The nanobody covers a largely nonpolar surface on a thioredoxin domain-containing protein from Alphaproteobacteria, where a β-strand and the turn before it lie beside the last helix and the C-terminal tail. Every structure and every effect on binding described here is a computational prediction, not an experimental measurement.

Target sequence: MLKRFTAIFVFILATVGLSTNAQARSDEIYGFMSWDAAAVQAAIVNGEQVVVNVWAEWCPSCRAQRKTLHAVLQQNPDAYADVKVFAINIDDRPRPQQVGSHRISGSAARTTLIFFNGGVEVAVYGGQQAGQIADLLSF

Starting nanobody: EVQLVESGGGLVQAGESLRLSCAASGSDSDDPSFGWYRQPPGKQREGVAAIFASGVIGYAESVKGRFAISKANAKNTVYLQMNSLRPEDTAVYYCKVFVDGRFYWGQGTQVTVSS

A model of the two together, with the target as the first chain:
Amino acid sequence: MLKRFTAIFVFILATVGLSTNAQARSDEIYGFMSWDAAAVQAAIVNGEQVVVNVWAEWCPSCRAQRKTLHAVLQQNPDAYADVKVFAINIDDRPRPQQVGSHRISGSAARTTLIFFNGGVEVAVYGGQQAGQIADLLSF
Amino acid sequence: EVQLVESGGGLVQAGESLRLSCAASGSDSDDPSFGWYRQPPGKQREGVAAIFASGVIGYAESVKGRFAISKANAKNTVYLQMNSLRPEDTAVYYCKVFVDGRFYWGQGTQVTVSS
Repeated sequence: MLKRFTAIFVFILATVGLSTNAQARSDEIYGFMSWDAAAVQAAIVNGEQVVVNVWAEWCPSCRAQRKTLHAVLQQNPDAYADVKVFAINIDDRPRPQQVGSHRISGSAARTTLIFFNGGVEVAVYGGQQAGQIADLLSF
Repeated sequence: EVQLVESGGGLVQAGESLRLSCAASGSDSDDPSFGWYRQPPGKQREGVAAIFASGVIGYAESVKGRFAISKANAKNTVYLQMNSLRPEDTAVYYCKVFVDGRFYWGQGTQVTVSS
């Protein structure tokens, strides 16, 4: 019997890199990437800096949160060049049910940013000021 | 200049607890953000926990539910309470502070968890 499989194989390694990738949707004015579960999982496992934005078009606080996040990223484009931002519109179908340890439970999940950096996961809800977002990105 | 001094490391048996402290000096910040990192033997440094000026706290998945980060702003000190320790938690633990737009690291404290 083969003792245990030490190295976890299932590092779906980018083997599924299709998901388009990289393309912002035509309705995405800040250039946040479309949700891509494999790309997000790969980035998190690699210890990369990832931000997940949970939002809805009809949600004013969501739009404000997105604007503030974008503005912070633009204040220091070189410092944030490696930050990957993915967006989940809660009205999209299909929609992810969970990101990291956070459940996406319909409209109650909106106005949320989930930060991953160095293996540490932090979620914040509601609107944040630019200084708070910069603080969360500095980890 | 900001200096960080970690303390509280040591040798313990699996299942026991330790509390790390890290005191920051040389800064006038009222509400600094702190992080705890660790470097296991032969591995890269990894994040463990963070506590931000807003009071927001994050953890690495491997320590969630067992470790607790807190801070005492009046003392410019961050703590890491480590419960239910496992041999896999053996590492040099470092604190990190973000103050005045700059990061500062401590010298590290060794934690060894024996089975």

Numbering is sequential along each chain, with no antibody scheme, and residues belong to the binder unless assigned to the target. In the starting model, F52 of CDR2 rests against target V122, D135, L136 and F139, flanked by A50 on target F139 and V56 on target V122 and V124. Main-chain hydrogen bonds join Y59 to target E121 and framework G47 to target G118. S33 and the backbone of A53 hydrogen-bond to target D135, as K64 does to target S101. F98 and F103 of CDR3 lie on target S138, and E61 sits near the similarly charged target E121. Each variant is built from, and compared with, the best design so far, called the parent.

F52Q + G58W scores far below the parent. Before these CDR2 swaps, F52 covers the nonpolar patch and G58 grazes target V120, E121 and V122; afterwards, the nanobody cannot be placed with confidence. Losing the aromatic ring or crowding the strand with tryptophan could each be responsible.

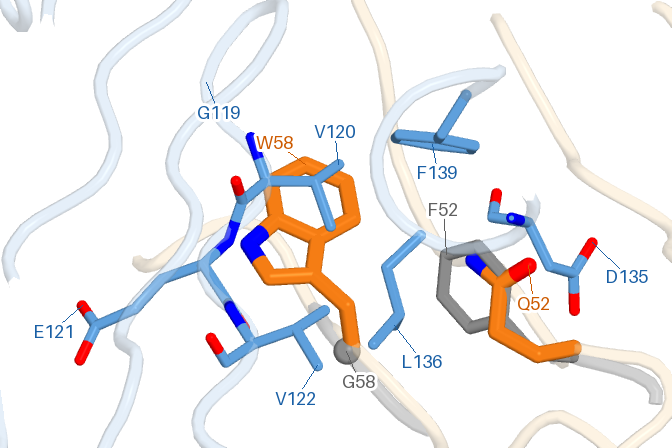
F52Q + G58W overlaid near target V120, V122, L136 and F139, with old side chains in gray, new ones in orange and target residues in blue. These views use one predicted model apiece and draw its polar contacts as dashes; the discussion ignores those that don't recur across predictions.

S33V, in CDR1, is predicted to bind more tightly. Serine's hydrogen bond to target D135 gives way to light contacts with target D135, S138 and F139, and the A53 backbone also loses its bond to target D135. A small nonpolar group may suit the edge of this patch well enough to offset both losses. This variant becomes the parent.

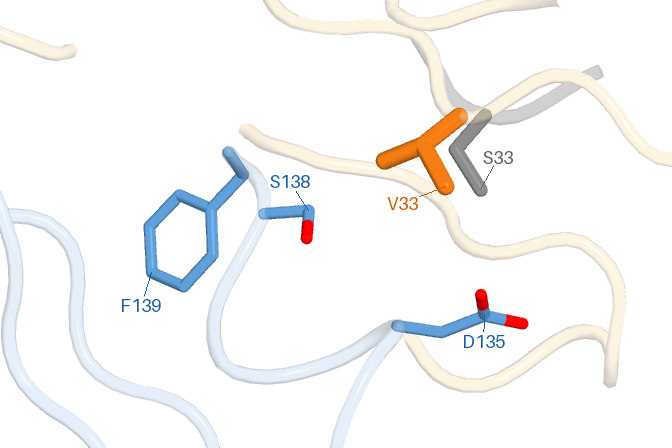
S33V overlaid beside target D135, S138 and F139.

G101M + R102I ranks far lower. Neither CDR3 residue has a steady target contact in the parent, yet the variant has no reliable binding mode. Lost contacts cannot explain this, although a change in loop shape might.

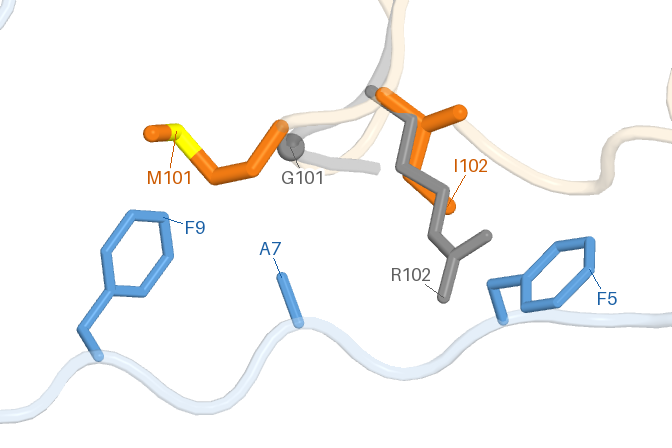
G101M + R102I overlaid, with target F5, A7 and F9.

G101L is a much poorer predicted binder. With R102 intact, replacing the noncontacting glycine is enough to make the complex uncertain. Glycine allows backbone angles that other residues strain to reach, and CDR3 may depend on that freedom.

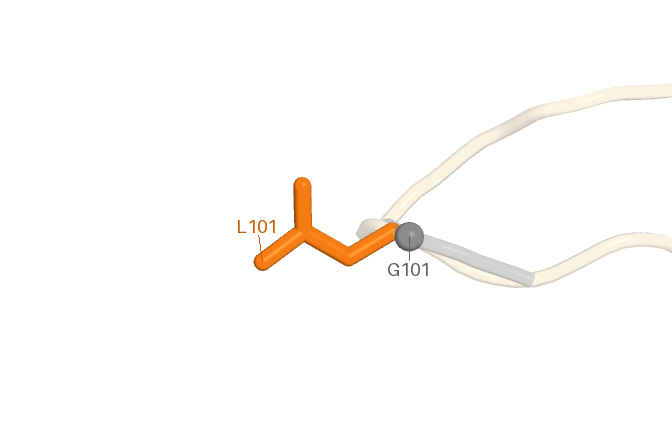
G101L, with no target residue near enough to draw.

A53F is predicted to diminish binding sharply. The CDR2 alanine brushes target D135, whereas phenylalanine finds no consistent partner. Losing so light a contact hardly accounts for the drop; the large ring may instead disturb the loop that presents F52.

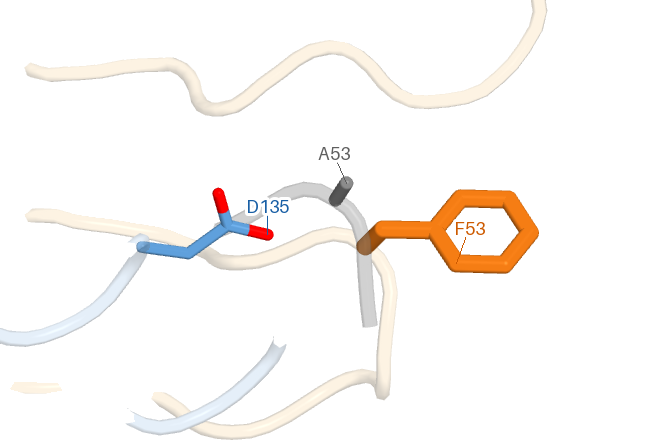
A53F shown with target D135.

A50R scores far below the parent. The methyl group of A50 sits against target F139, and with arginine there the model settles on no clear arrangement. A long, charged side chain probably cannot fit where CDR2 meets this aromatic ring.

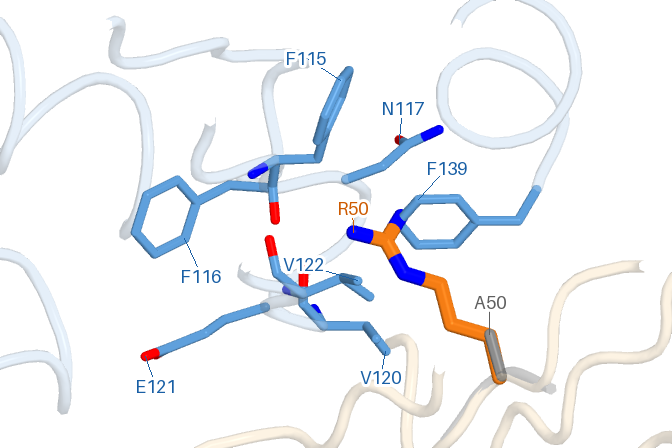
A50R overlaid among target N117, V120, V122 and F139.

G58D is predicted to bind much more weakly. Glycine lies lightly along target V120, E121 and V122, and this swap alone leaves the nanobody's placement in doubt. There may be little room for a side chain, and aspartate would also bring negative charge toward target E121.

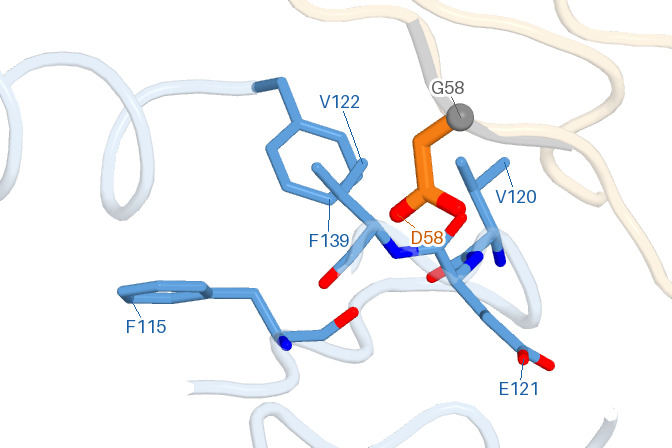
G58D overlaid alongside target V120, E121 and V122.

Y59H ranks about level with the parent, which is retained. Histidine keeps the hydrogen bond that tyrosine makes with target E121. That bond joins the two backbones, which plausibly explains why it tolerates the exchange of one polar ring for another.

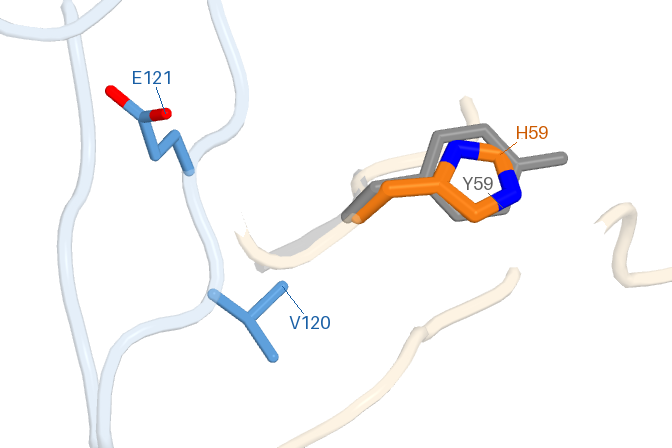
Y59H next to target V120 and E121.

D28W + F103L is a poorer predicted binder. Position 28 in CDR1 has no lasting target contact as either residue. In CDR3, F103 rests on target S138 and F139 in this parent, while leucine only skims target S138. Reduced packing is a likely cause, though the two swaps are not tested apart.

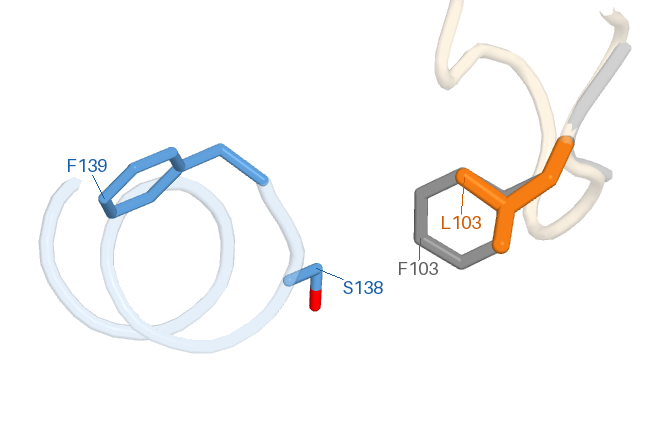
F103L beside target S138 and F139.

With A50E, the design ranks far lower. Alanine's contact with target F139 gives way to an uncertain complex, as it does with arginine. Since opposite charges fare alike, the likely problem is added bulk or the burial of any charge against a nonpolar surface.

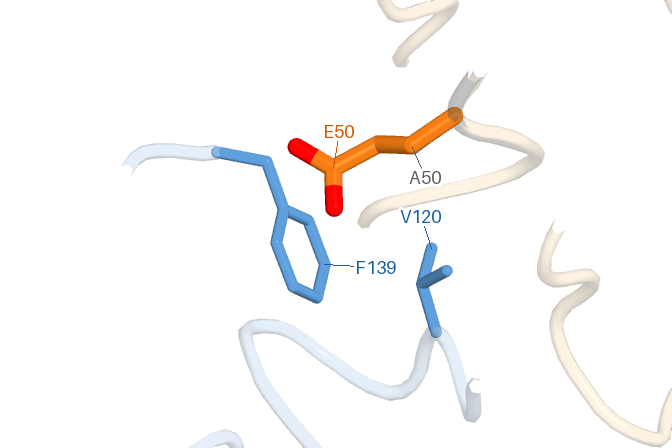
A50E overlaid near target V120 and F139.

G58R + F98W is predicted to diminish binding greatly. The parent holds G58 by the target strand and F98 on target S138, but the variant yields no dependable model of either contact. Replacing G58 could suffice, judging from G58D, so the effect of tryptophan at 98 remains unknown.

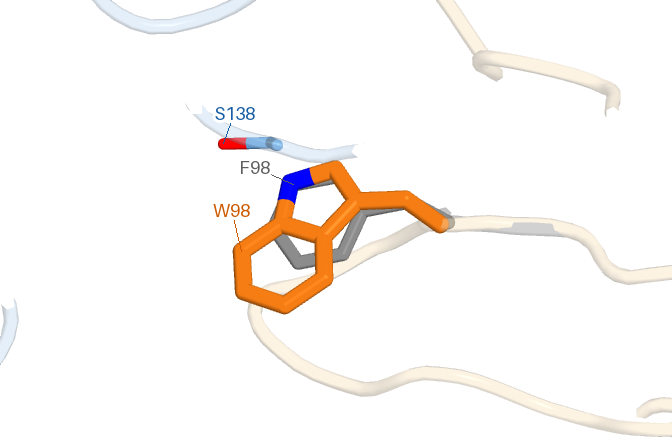
F98W overlaid at target S138.

Y59F + F98H scores far above the parent. F59 preserves the main-chain bond to target E121, and H98 lies on target S138 as phenylalanine does, so the contacts do not explain the gain. A smaller, polar ring may suit the target serine better, or position 59 may benefit from shedding its hydroxyl. Neither swap can be credited alone, and both are carried forward.

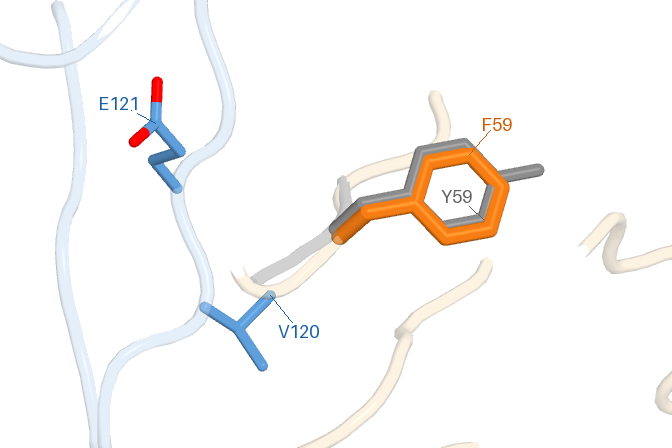
Y59F next to target V120 and E121.

P32I is predicted to boost binding. Neither residue at this CDR1 position holds a target contact. Elsewhere, D31 comes near the like charge of target D135 and F103 loses its packing against target F139, neither an obvious advantage. The benefit may be indirect, perhaps from freeing the backbone of proline's constraint. The swap joins the parent.

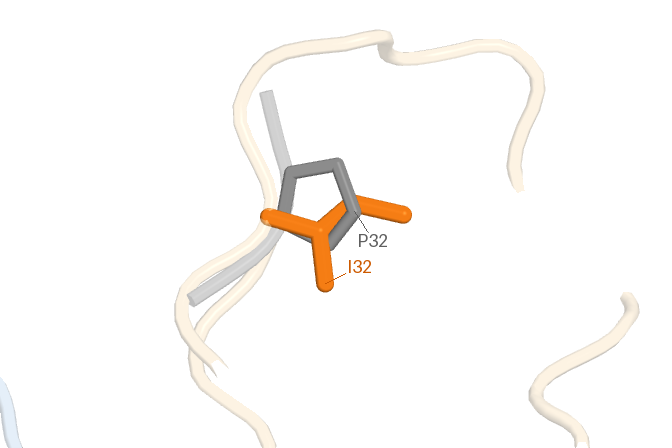
P32I, with no target residue within drawing range.

V56R is predicted to bind more weakly. Arginine still lies against target V124, as valine does, so the contact itself survives. A compact hydrophobic side chain probably matches this nonpolar partner better than a flexible one whose charge needs water.

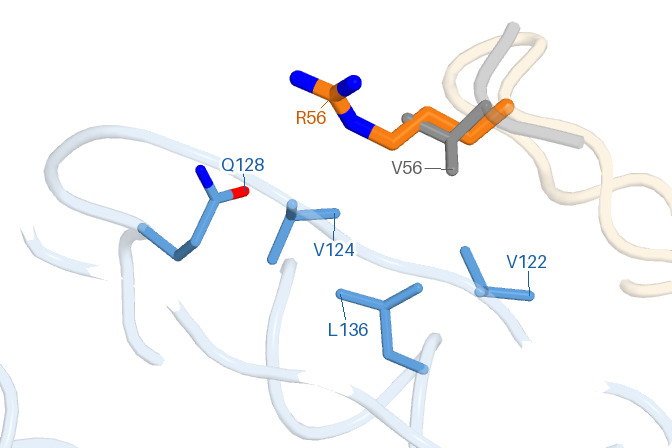
V56R with target V122, V124, Q128 and L136.

H98N scores below the parent. Histidine's packing against target S138 is exchanged for a hydrogen bond from asparagine to that residue's backbone. The broad face of a ring appears to be worth more here than the added bond.

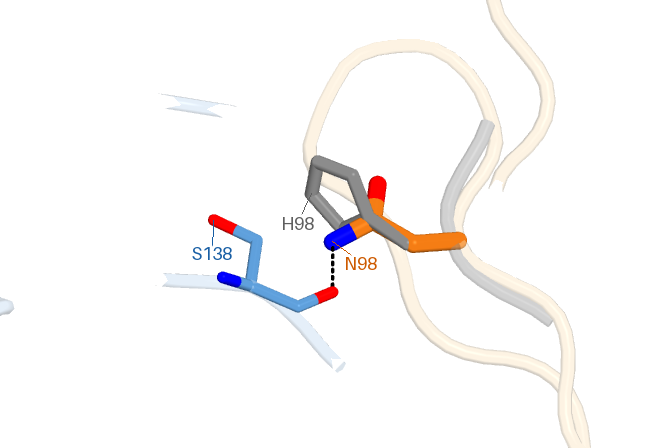
H98N beside target S138.

G58V + F59W is a far poorer predicted binder. The parent's light G58 contacts and its F59 bond to target E121 give way to a complex that cannot be modelled confidently. This fits the other variants that put a side chain at 58, although the larger ring at 59 may contribute.

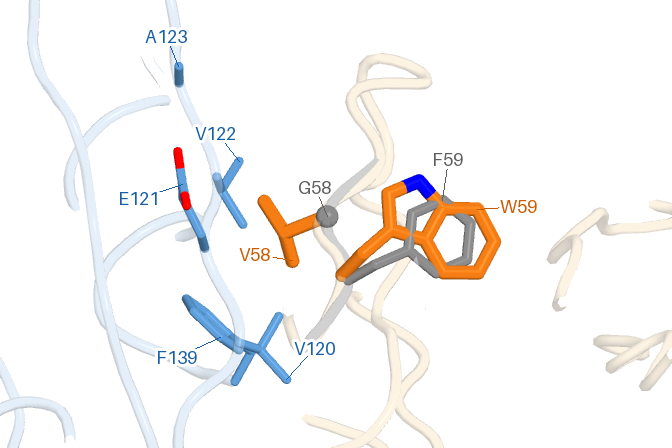
G58V + F59W overlaid along target V120, E121, V122 and A123.

I57L + F59M ranks lower. I57 grazes target V122, leucine grazes target E121 as well, and M59 keeps the backbone bond to target E121. Such similar contacts leave the decline unexplained. Losing a β-branched residue, an aromatic ring or both could make this stretch of CDR2 a less stable strand.

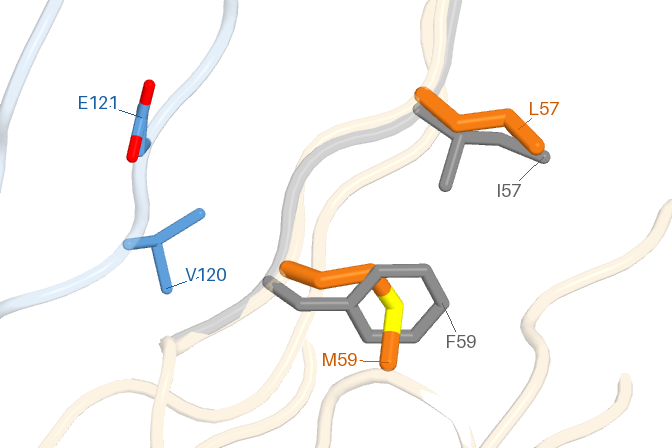
I57L + F59M near target V120 and E121.

The best design overall carries P32I + S33V + Y59F + F98H. It ranks far higher than the starting nanobody, and its interface is predicted with confidence.

Final sequence: EVQLVESGGGLVQAGESLRLSCAASGSDSDDIVFGWYRQPPGKQREGVAAIFASGVIGFAESVKGRFAISKANAKNTVYLQMNSLRPEDTAVYYCKVHVDGRFYWGQGTQVTVSS

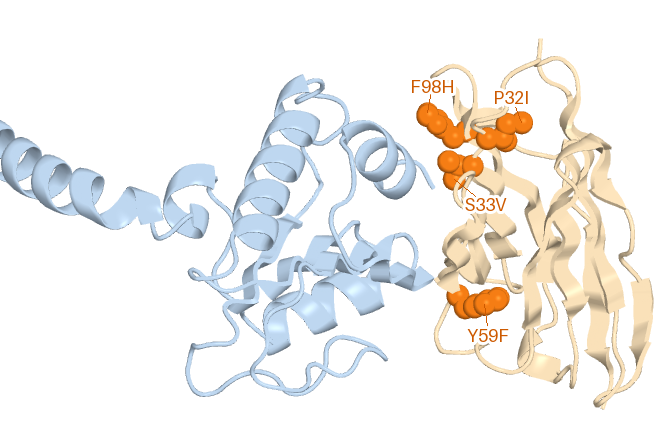
The whole final complex, with the target in pale blue, the binder in pale orange and the side chains that differ from the start as orange spheres.

The predictions favor a binder that covers the target's nonpolar patch while pairing its backbone with the adjacent strand and turn. In the final model, aromatic F52 spans target V122, D135, L136 and F139. Small hydrophobic residues surround it, with A50 on target F139, V33 on target D135 and F139, and V56 on target V124. G47 and F59 make the main-chain bonds to target G118 and E121, while framework Y37 hydrogen-bonds to the backbone of target F139 and K64 to target S101.

Rings appear to be preferred at 98 and 103, both against target S138, and the best combination tried pairs histidine at 98 with phenylalanine at 59. The predictions also favor glycine at 58 and 101, alanine over phenylalanine at 53, and isoleucine over proline at 32, although these positions touch the target little or not at all. They argue against replacing either glycine, putting large charged side chains at 50 or 56, or choosing a hydrogen bond over close packing at 33 or 98.